Student: One isoleucine, in a loop of Protein yippee-like from Bilateria, is surrounded by a leucine, a threonine and two tryptophans of this nanobody.

The target is: TPIIYLPRSHRTYSCVHCRAHLARHEELISKSFQGSHGRAYLFNSVVNVGCGPAEQRLLLTGLHSVADIFCQSCKTTLGWKYEQAFESSQKYKEGKFIIEMSHMVKENGWD

The starting nanobody is: EVQLVESGGGLVQAGGSLRLSCVASGILSPDGLFAWYRQPPGNERDWVATIIDGGTDYADSVKGRFTVSRDNAKNTLYLQMNSLEPEDTATYYCWDGLRNIWGQGTLVTVSS

Folding the sequences together gives this model.
């Protein structure tokens, strides 16, 4: 699948390893999520990621079905996509993506 | 189906306060995800604040000055903006993240 390039005039987050574009800042929903290795950002949509199989995982907020996501270009692990939340209060996450801060760099448009 | 309508924008002097409202035409989901974004003139849309059942989150530039809240009885979201600065000048939009719908925006202009 071809790599998508986001407009250079927009603030973007890119893969720390290969600098493929991952998300626009305007897609950010929250900075207060927790990933496997630290803080993570919740995004409404992302680009240039591949998804693994969905797996049930018990998170601090309850049982979820998530699919790990990885950079499509360099295959480094990024975070996960929420496929299903089993607690009604957590359903807002479905279809959304978290990417760990340690796997991203800010690129383009941040000045 | 559901529409969001922002109001409460206007011209205010630096240091002043405004309260923005976002009225939904239907019932706001009690477990829903709602957020405020803003678009400064000539710039891209920027995240401001999010309210989720169980908490709130704020952009660093507004933390401590802005408060997001909701009144379920009125199907209304609020953004209380205090200590306004000229950099807060923007069109403010509310967003229903569960339904992925946006309001039309309300303009806030902060004069020095």
């Amino acid at each position: 699948t071809p790599i998508i390039y986001l407009p250079r005039s927009h603030r973007t987050y890119s893969c720390v390893h290969c600098r493929a574009h991952l998300a626009r800042h305007e897609e950010l929903i929250s900075k207060s999520f927790q990933g496997s290795h630290g803080r993570a950002y919740l995004f409404n949509s992302v680009v240039n990621v591949g998804c693994g199989p969905a797996e049930q995982r018990l998170l601090l907020t309850g049982l979820h079905s998530v699919a790990d996501i990885f950079c499509q270009s360099c295959k480094t692990t990024l975070g996960w996509k929420y496929e299903q939340a089993f607690e009604s209060s957590q359903k807002y996450k479905e279809g959304k993506f978290i990417i760990e801060m340690s796997h991203m760099v800010k690129e383009n448009g941040w000045d | 189906e559901v529409q969001l309508v922002e109001s409460g924008g206007g011209l205010v002097q630096a240091g002043g306060s405004l309260r923005l409202s976002c009225v939904a035409s239907g019932i706001l989901s009690p477990d829903g995800l709602f957020a405020w974004y803003r678009q400064p003139p000539g710039n891209e849309r920027d995240w401001v604040a999010t309210i989720i059942d169980g908490g709130t989150d704020y952009a660093d530039s507004v933390k401590g000055r802005f408060t997001v809240s909701r009144d379920n009885a009125k199907n209304t979201l609020y953004l209380q903006m205090n200590s306004l600065e000229p950099e807060d000048t923007a069109t403010y939009y509310c967003w229903d993240g569960l339904r992925n719908i946006w309001g039309q925006g309300t303009l806030v202009t902060v004069s020095s």

How should I read the substitutions made in the nanobody?

Tutor: Structures and outcomes are computed, not measured: each effect comes from comparing how predicted interfaces are rated. Each trial starts from the working design, the best so far, and is judged against it. Numbering is sequential along each chain, with no antibody scheme, so your isoleucine is target I29.

Student: What does D to Y at position 57, in CDR2, do?

Tutor: Predicted affinity falls sharply. D57 hydrogen-bonds to the side chains of target S30 and S32 and to the backbone of K31 and S32. With tyrosine, no reliable binding arrangement emerges. A large ring probably cannot replace a compact carboxylate among such closely spaced partners.

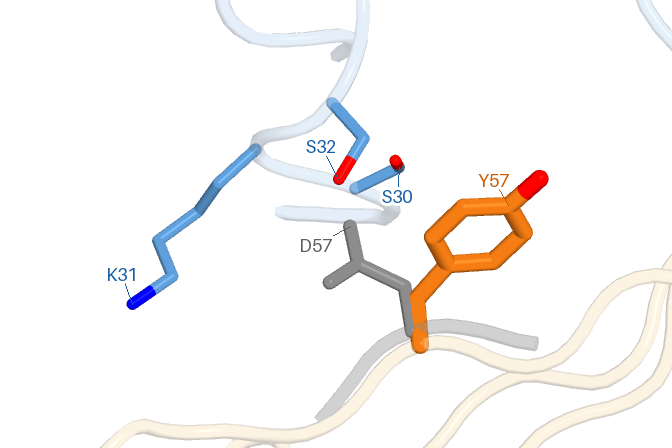
D to Y at position 57, laid onto the earlier pose, with the old side chain gray, the new one orange and target S30, K31 and S32 blue. Only one of the repeated predictions is pictured each time, with dashes for its possible hydrogen bonds; the text follows the consensus of the predictions, so the two can differ.

Student: And D to P at position 31, in CDR1?

Tutor: It outperforms the starting design in silico and is kept. Both residues rest against target S88 and S89, in a helix. Proline may stiffen CDR1 or remove an unhelpful charge, but the contacts do not explain the gain.

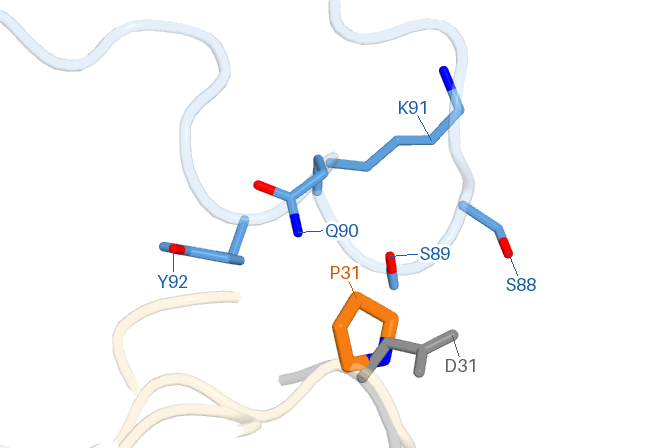
D to P at position 31, beside target S88, S89 and Y92.

Student: What about P to K at position 30 with D to E at position 53?

Tutor: Predicted affinity rises, and both join the working design. Position 30, in CDR1, has no stable target contact before or after, while position 53, in CDR2, only grazes target S89 either way. The cause is unclear, and neither substitution can be credited alone.

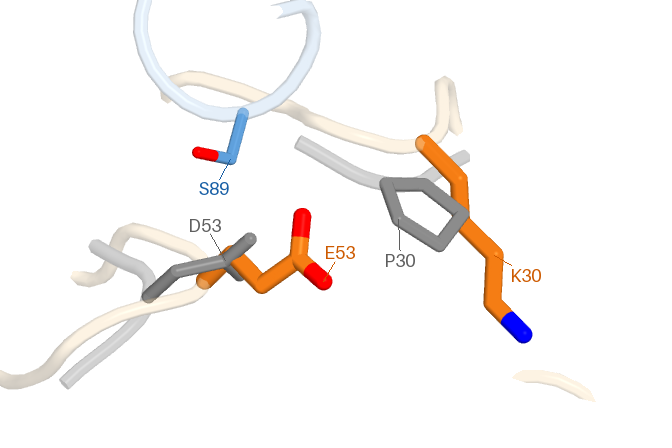
P to K at position 30 and D to E at position 53, with target S89.

Student: How does D to F at position 57 fare with W to L at position 95?

Tutor: The pair underperforms badly in silico, and the nanobody cannot be placed with confidence. Phenylalanine cannot make the side-chain hydrogen bonds of D57, and leucine offers less surface where W95, in CDR3, lay against target I29 and N44. Either loss could matter.

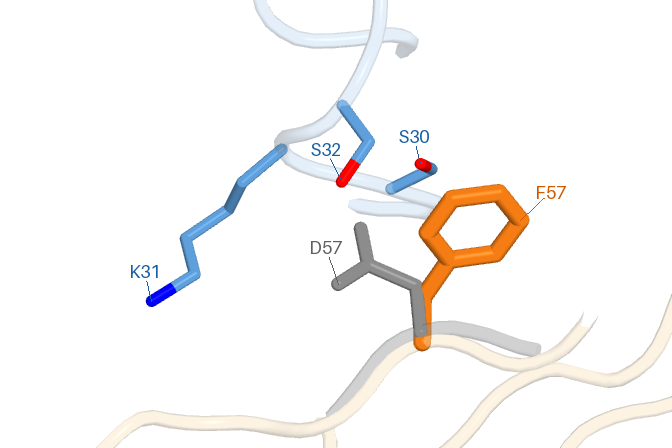
D to F at position 57, laid onto the earlier pose beside target S30, K31 and S32.

Student: What happens with P to D at position 31?

Tutor: This reversal is predicted to diminish binding, so proline stays. Aspartate still touches target S88 and S89, so the contacts again leave the difference unexplained.

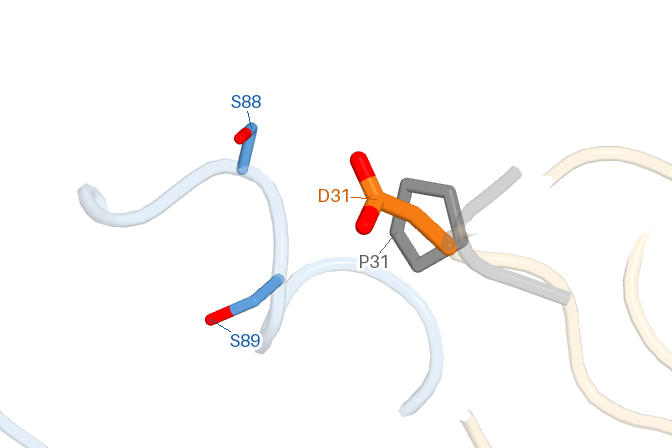
P to D at position 31, next to target S88 and S89.

Student: And L to D at position 33 with T to S at position 50?

Tutor: Predicted affinity drops steeply, and no dependable complex is modelled. L33, in CDR1, nestled against target I29 and Y92, while T50, in CDR2, touched I29 and hydrogen-bonded to its backbone. A charge in that nonpolar patch is plausibly costly, but losing threonine's methyl group may contribute too.

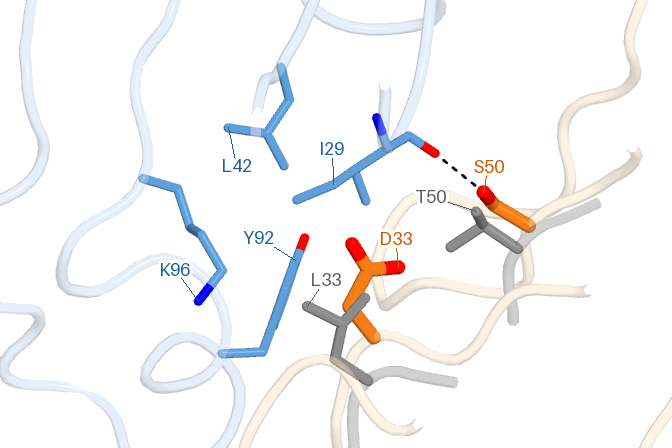
L to D at position 33 and T to S at position 50, with target I29, L42, Y92 and K96.

Student: What comes of G to D at position 97, in CDR3?

Tutor: It underperforms by a wide margin in silico. The backbone of G97 hydrogen-bonds to target K96. With aspartate, the nanobody sits differently and D97 bonds to target S30 instead. The original arrangement may have no room for a side chain here.

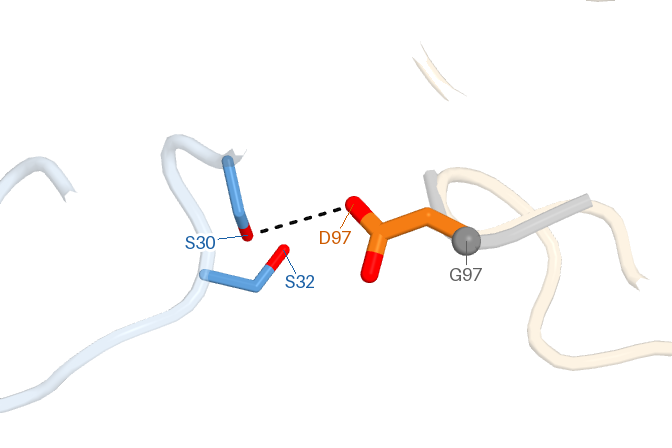
G to D at position 97, with the old binder laid onto the new pose near target S30 and S32.

Student: And L to V at position 98, next door?

Tutor: That is predicted to boost binding, and V98 is carried forward. Both side chains lean on target Y92. The shorter, beta-branched valine may fit the ring better or steady CDR3, though it gains no new partner.

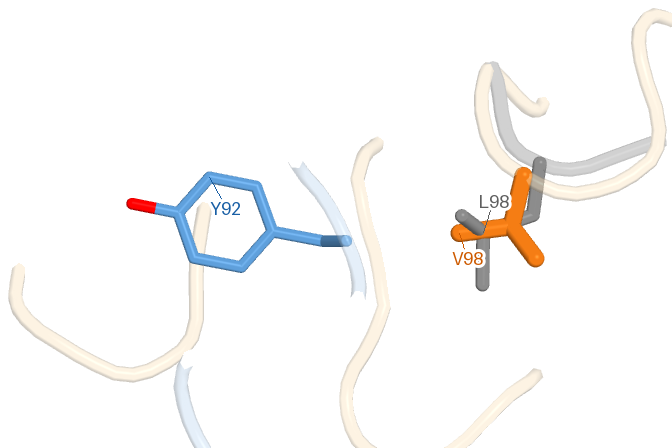
L to V at position 98, beside target Y92.

Student: What does G to V at position 97 do?

Tutor: Predicted affinity falls a long way. The backbone bond to target K96 gives way to contact with I29. Nanobody Y37 gains contacts with target H25 and E26, but nanobody D60 loses its salt bridge to target K31, and nanobody W95 leaves I29. As with aspartate, adding a side chain seems to disturb the wider fit.

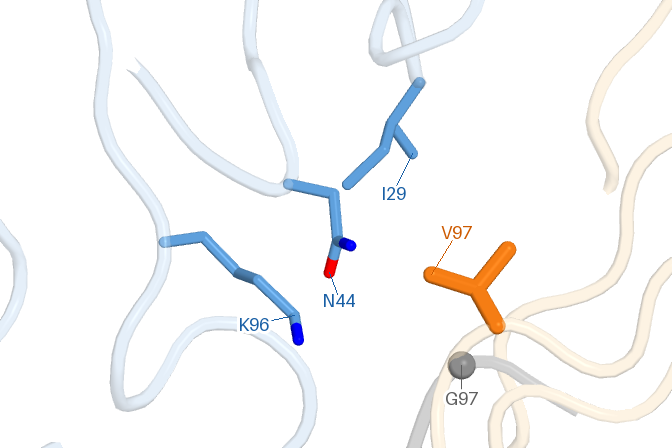
G to V at position 97, with target I29, N44 and K96.

Student: How about D to V at position 57?

Tutor: The variant greatly underperforms in silico, with no trustworthy placement. Valine is close to aspartate in size but cannot hydrogen-bond to the target's serines through its side chain, which suggests that bulk is not the only problem here.

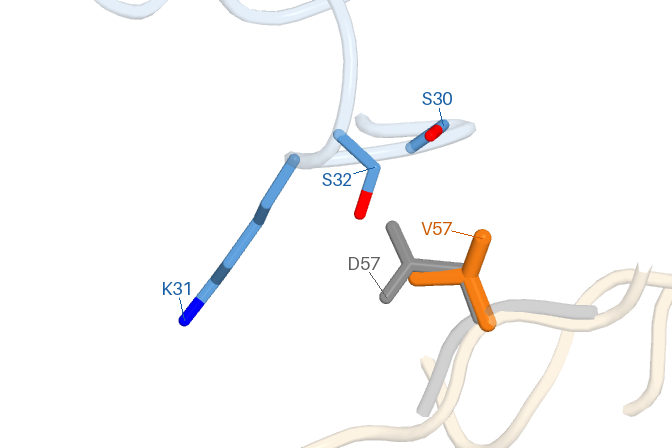
D to V at position 57, near target S30, K31 and S32.

Student: And L to W at position 33 with D to L at position 57?

Tutor: Together they are predicted to diminish binding severely, and the complex becomes uncertain. Tryptophan may crowd target I29 and Y92 where L33 fitted, while leucine removes the polar group that held target S30 to S32. This trial cannot separate the two effects.

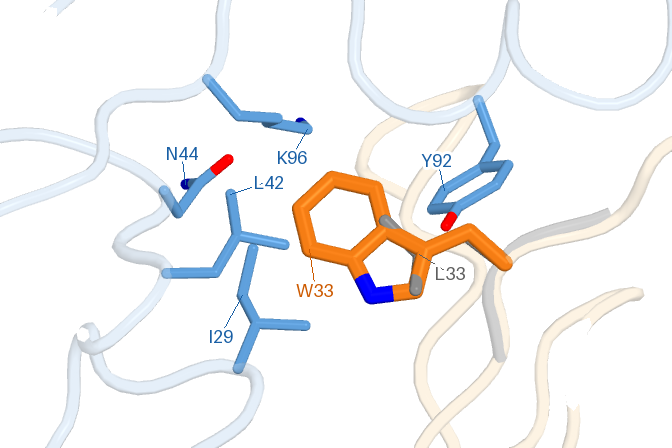
L to W at position 33, laid onto the earlier pose among target I29, L42, N44, Y92 and K96.

Student: What about D to Q at position 57?

Tutor: There is a large fall in predicted affinity, again without a convincing binding arrangement. Glutamine can form hydrogen bonds, but it is longer and uncharged. The target's S30 to S32 loop apparently needs aspartate's reach, its charge, or both.

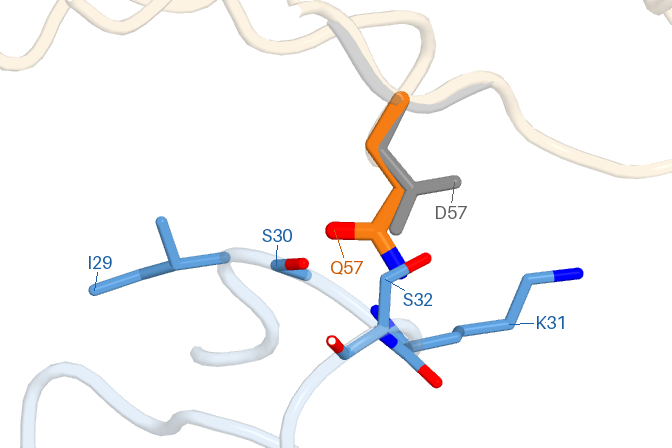
D to Q at position 57, laid onto the earlier pose beside target I29 to S32.

Student: How does L to P at position 33 fare?

Tutor: It underperforms heavily in silico. Proline still meets target I29 and Y92, and the backbone of nanobody Y58 gains a hydrogen bond to target K31. However, nanobody P31 loses target S88, and nanobody V98 loses Y92. Proline may reshape CDR1 and loosen the packing nearby.

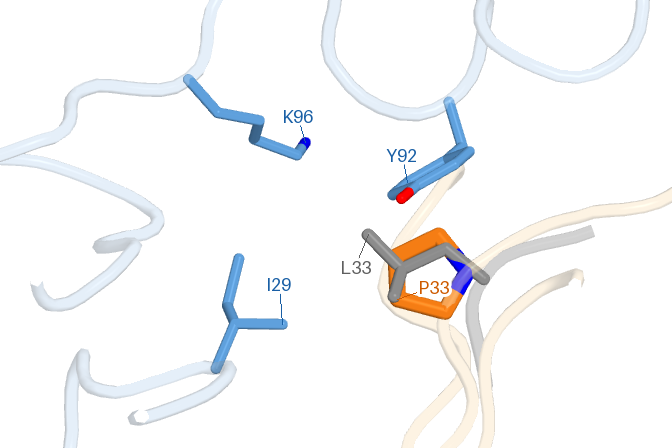
L to P at position 33, with target I29, Y92 and K96.

Student: And I to F at position 52, in CDR2?

Tutor: Predicted affinity falls, so I52 remains. Isoleucine sits against target Y92, whereas phenylalanine meets target E27, L28, I29 and N44 in a different binding arrangement. The ring may be too large for the original spot, and its new neighbours do not appear to compensate.

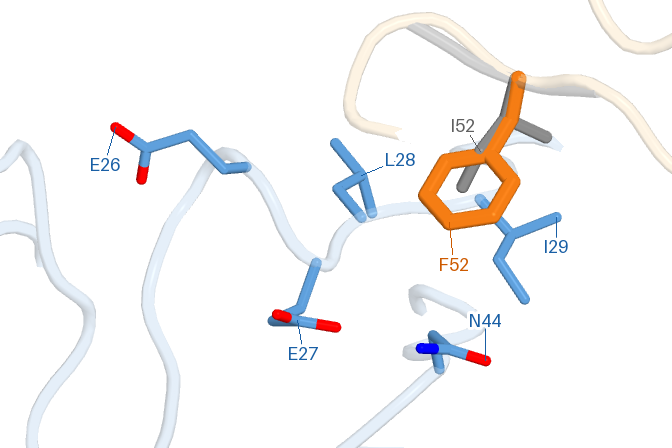
I to F at position 52, with the old binder laid onto the new pose near target E27, L28, I29 and N44.

Student: What happens with L to F at position 33?

Tutor: It is predicted to diminish binding greatly. Phenylalanine keeps target I29 and Y92 and also reaches K96, so lost partners do not explain it. Taken with proline's result, this suggests that leucine's shape matters as well as its nonpolar character.

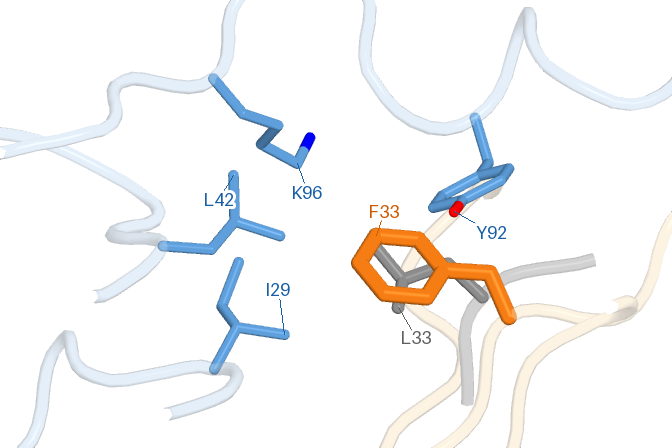
L to F at position 33, among target I29, L42, Y92 and K96.

Student: What does P to D at position 31 do now that V98 is present?

Tutor: Predicted affinity is about level, and the working design keeps proline. Contact with target S88 and S89 persists, although nanobody D46 no longer packs against target R11. Since this reversal underperforms in the earlier background, proline's advantage is either context-dependent or less certain than it looks there.

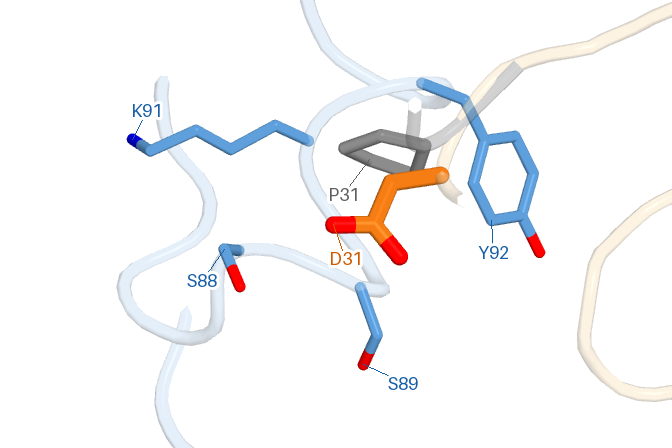
P to D at position 31, with target S88, S89, K91 and Y92.

Student: And D to L at position 57 on its own?

Tutor: Predicted affinity plunges, and no reliable pose is found. Leucine branches like aspartate but offers the target's S30 to S32 loop no polar side-chain atoms. It is therefore enough to cause a large loss without W33.

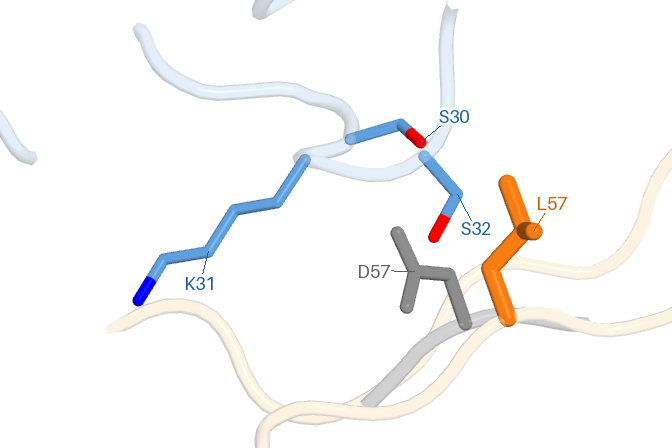
D to L at position 57, beside target S30, K31 and S32.

Student: How about N to S at position 100, in CDR3?

Tutor: It performs about the same in silico and is not adopted. Asparagine only brushes target N44, and serine has no lasting contact, so there is probably little to lose.

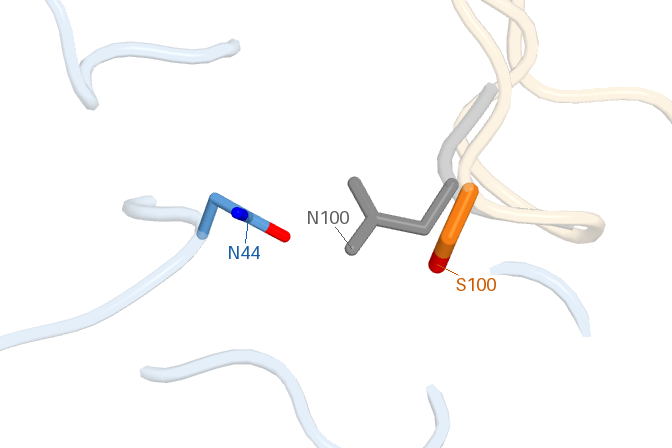
N to S at position 100, near target N44.

Student: And A to Q at position 59, in CDR2?

Tutor: Predicted binding is essentially unchanged, so alanine stays. Either residue merely skims target K31, and the longer amide finds no hydrogen-bonding partner on the target.

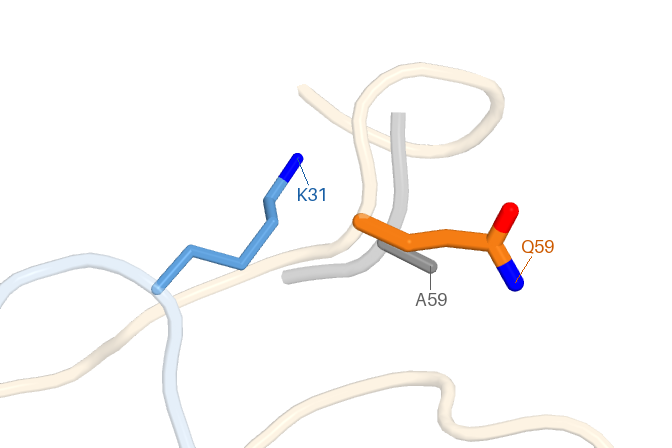
A to Q at position 59, near target K31.

Student: Which design is best overall?

Tutor: The working design carrying K30, P31, E53 and V98, which far outperforms the start in silico and has a confidently predicted interface. Its sequence is: EVQLVESGGGLVQAGGSLRLSCVASGILSKPGLFAWYRQPPGNERDWVATIIEGGTDYADSVKGRFTVSRDNAKNTLYLQMNSLEPEDTATYYCWDGVRNIWGQGTLVTVSS

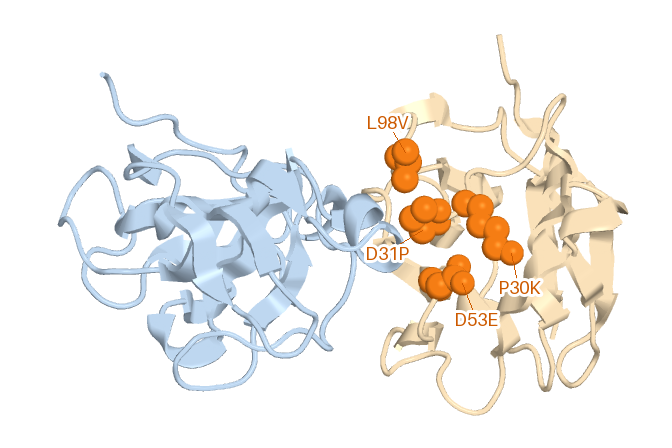
The whole final complex, with the target pale blue, the nanobody pale orange and the side chains that differ from the start as orange spheres.

Student: So what does this target want from a binder?

Tutor: The predictions favor a short, acidic D57 against the target's S30 to S32 loop, and closely fitted nonpolar side chains nearby: nanobody L33, W47 and W95 on target I29, and nanobody L33, I52 and V98 on target Y92. They also favor glycine at position 97, its backbone bonded to target K96.

Around that core, nanobody Y37, W47 and T50 hydrogen-bond to the target backbone at L28 and I29. Nanobody E44 and D46 form salt bridges with target R11, and nanobody D60 with target K31. None of these is substituted alone, so their importance is inferred from contacts.

The predictions argue against aromatic, aliphatic or glutamine replacements at position 57, proline or phenylalanine at 33, phenylalanine at 52, and aspartate or valine at 97. They favor leaving the core intact and adjusting its edges, with valine at 98, K30 and E53 as a pair, and, less certainly, proline at 31.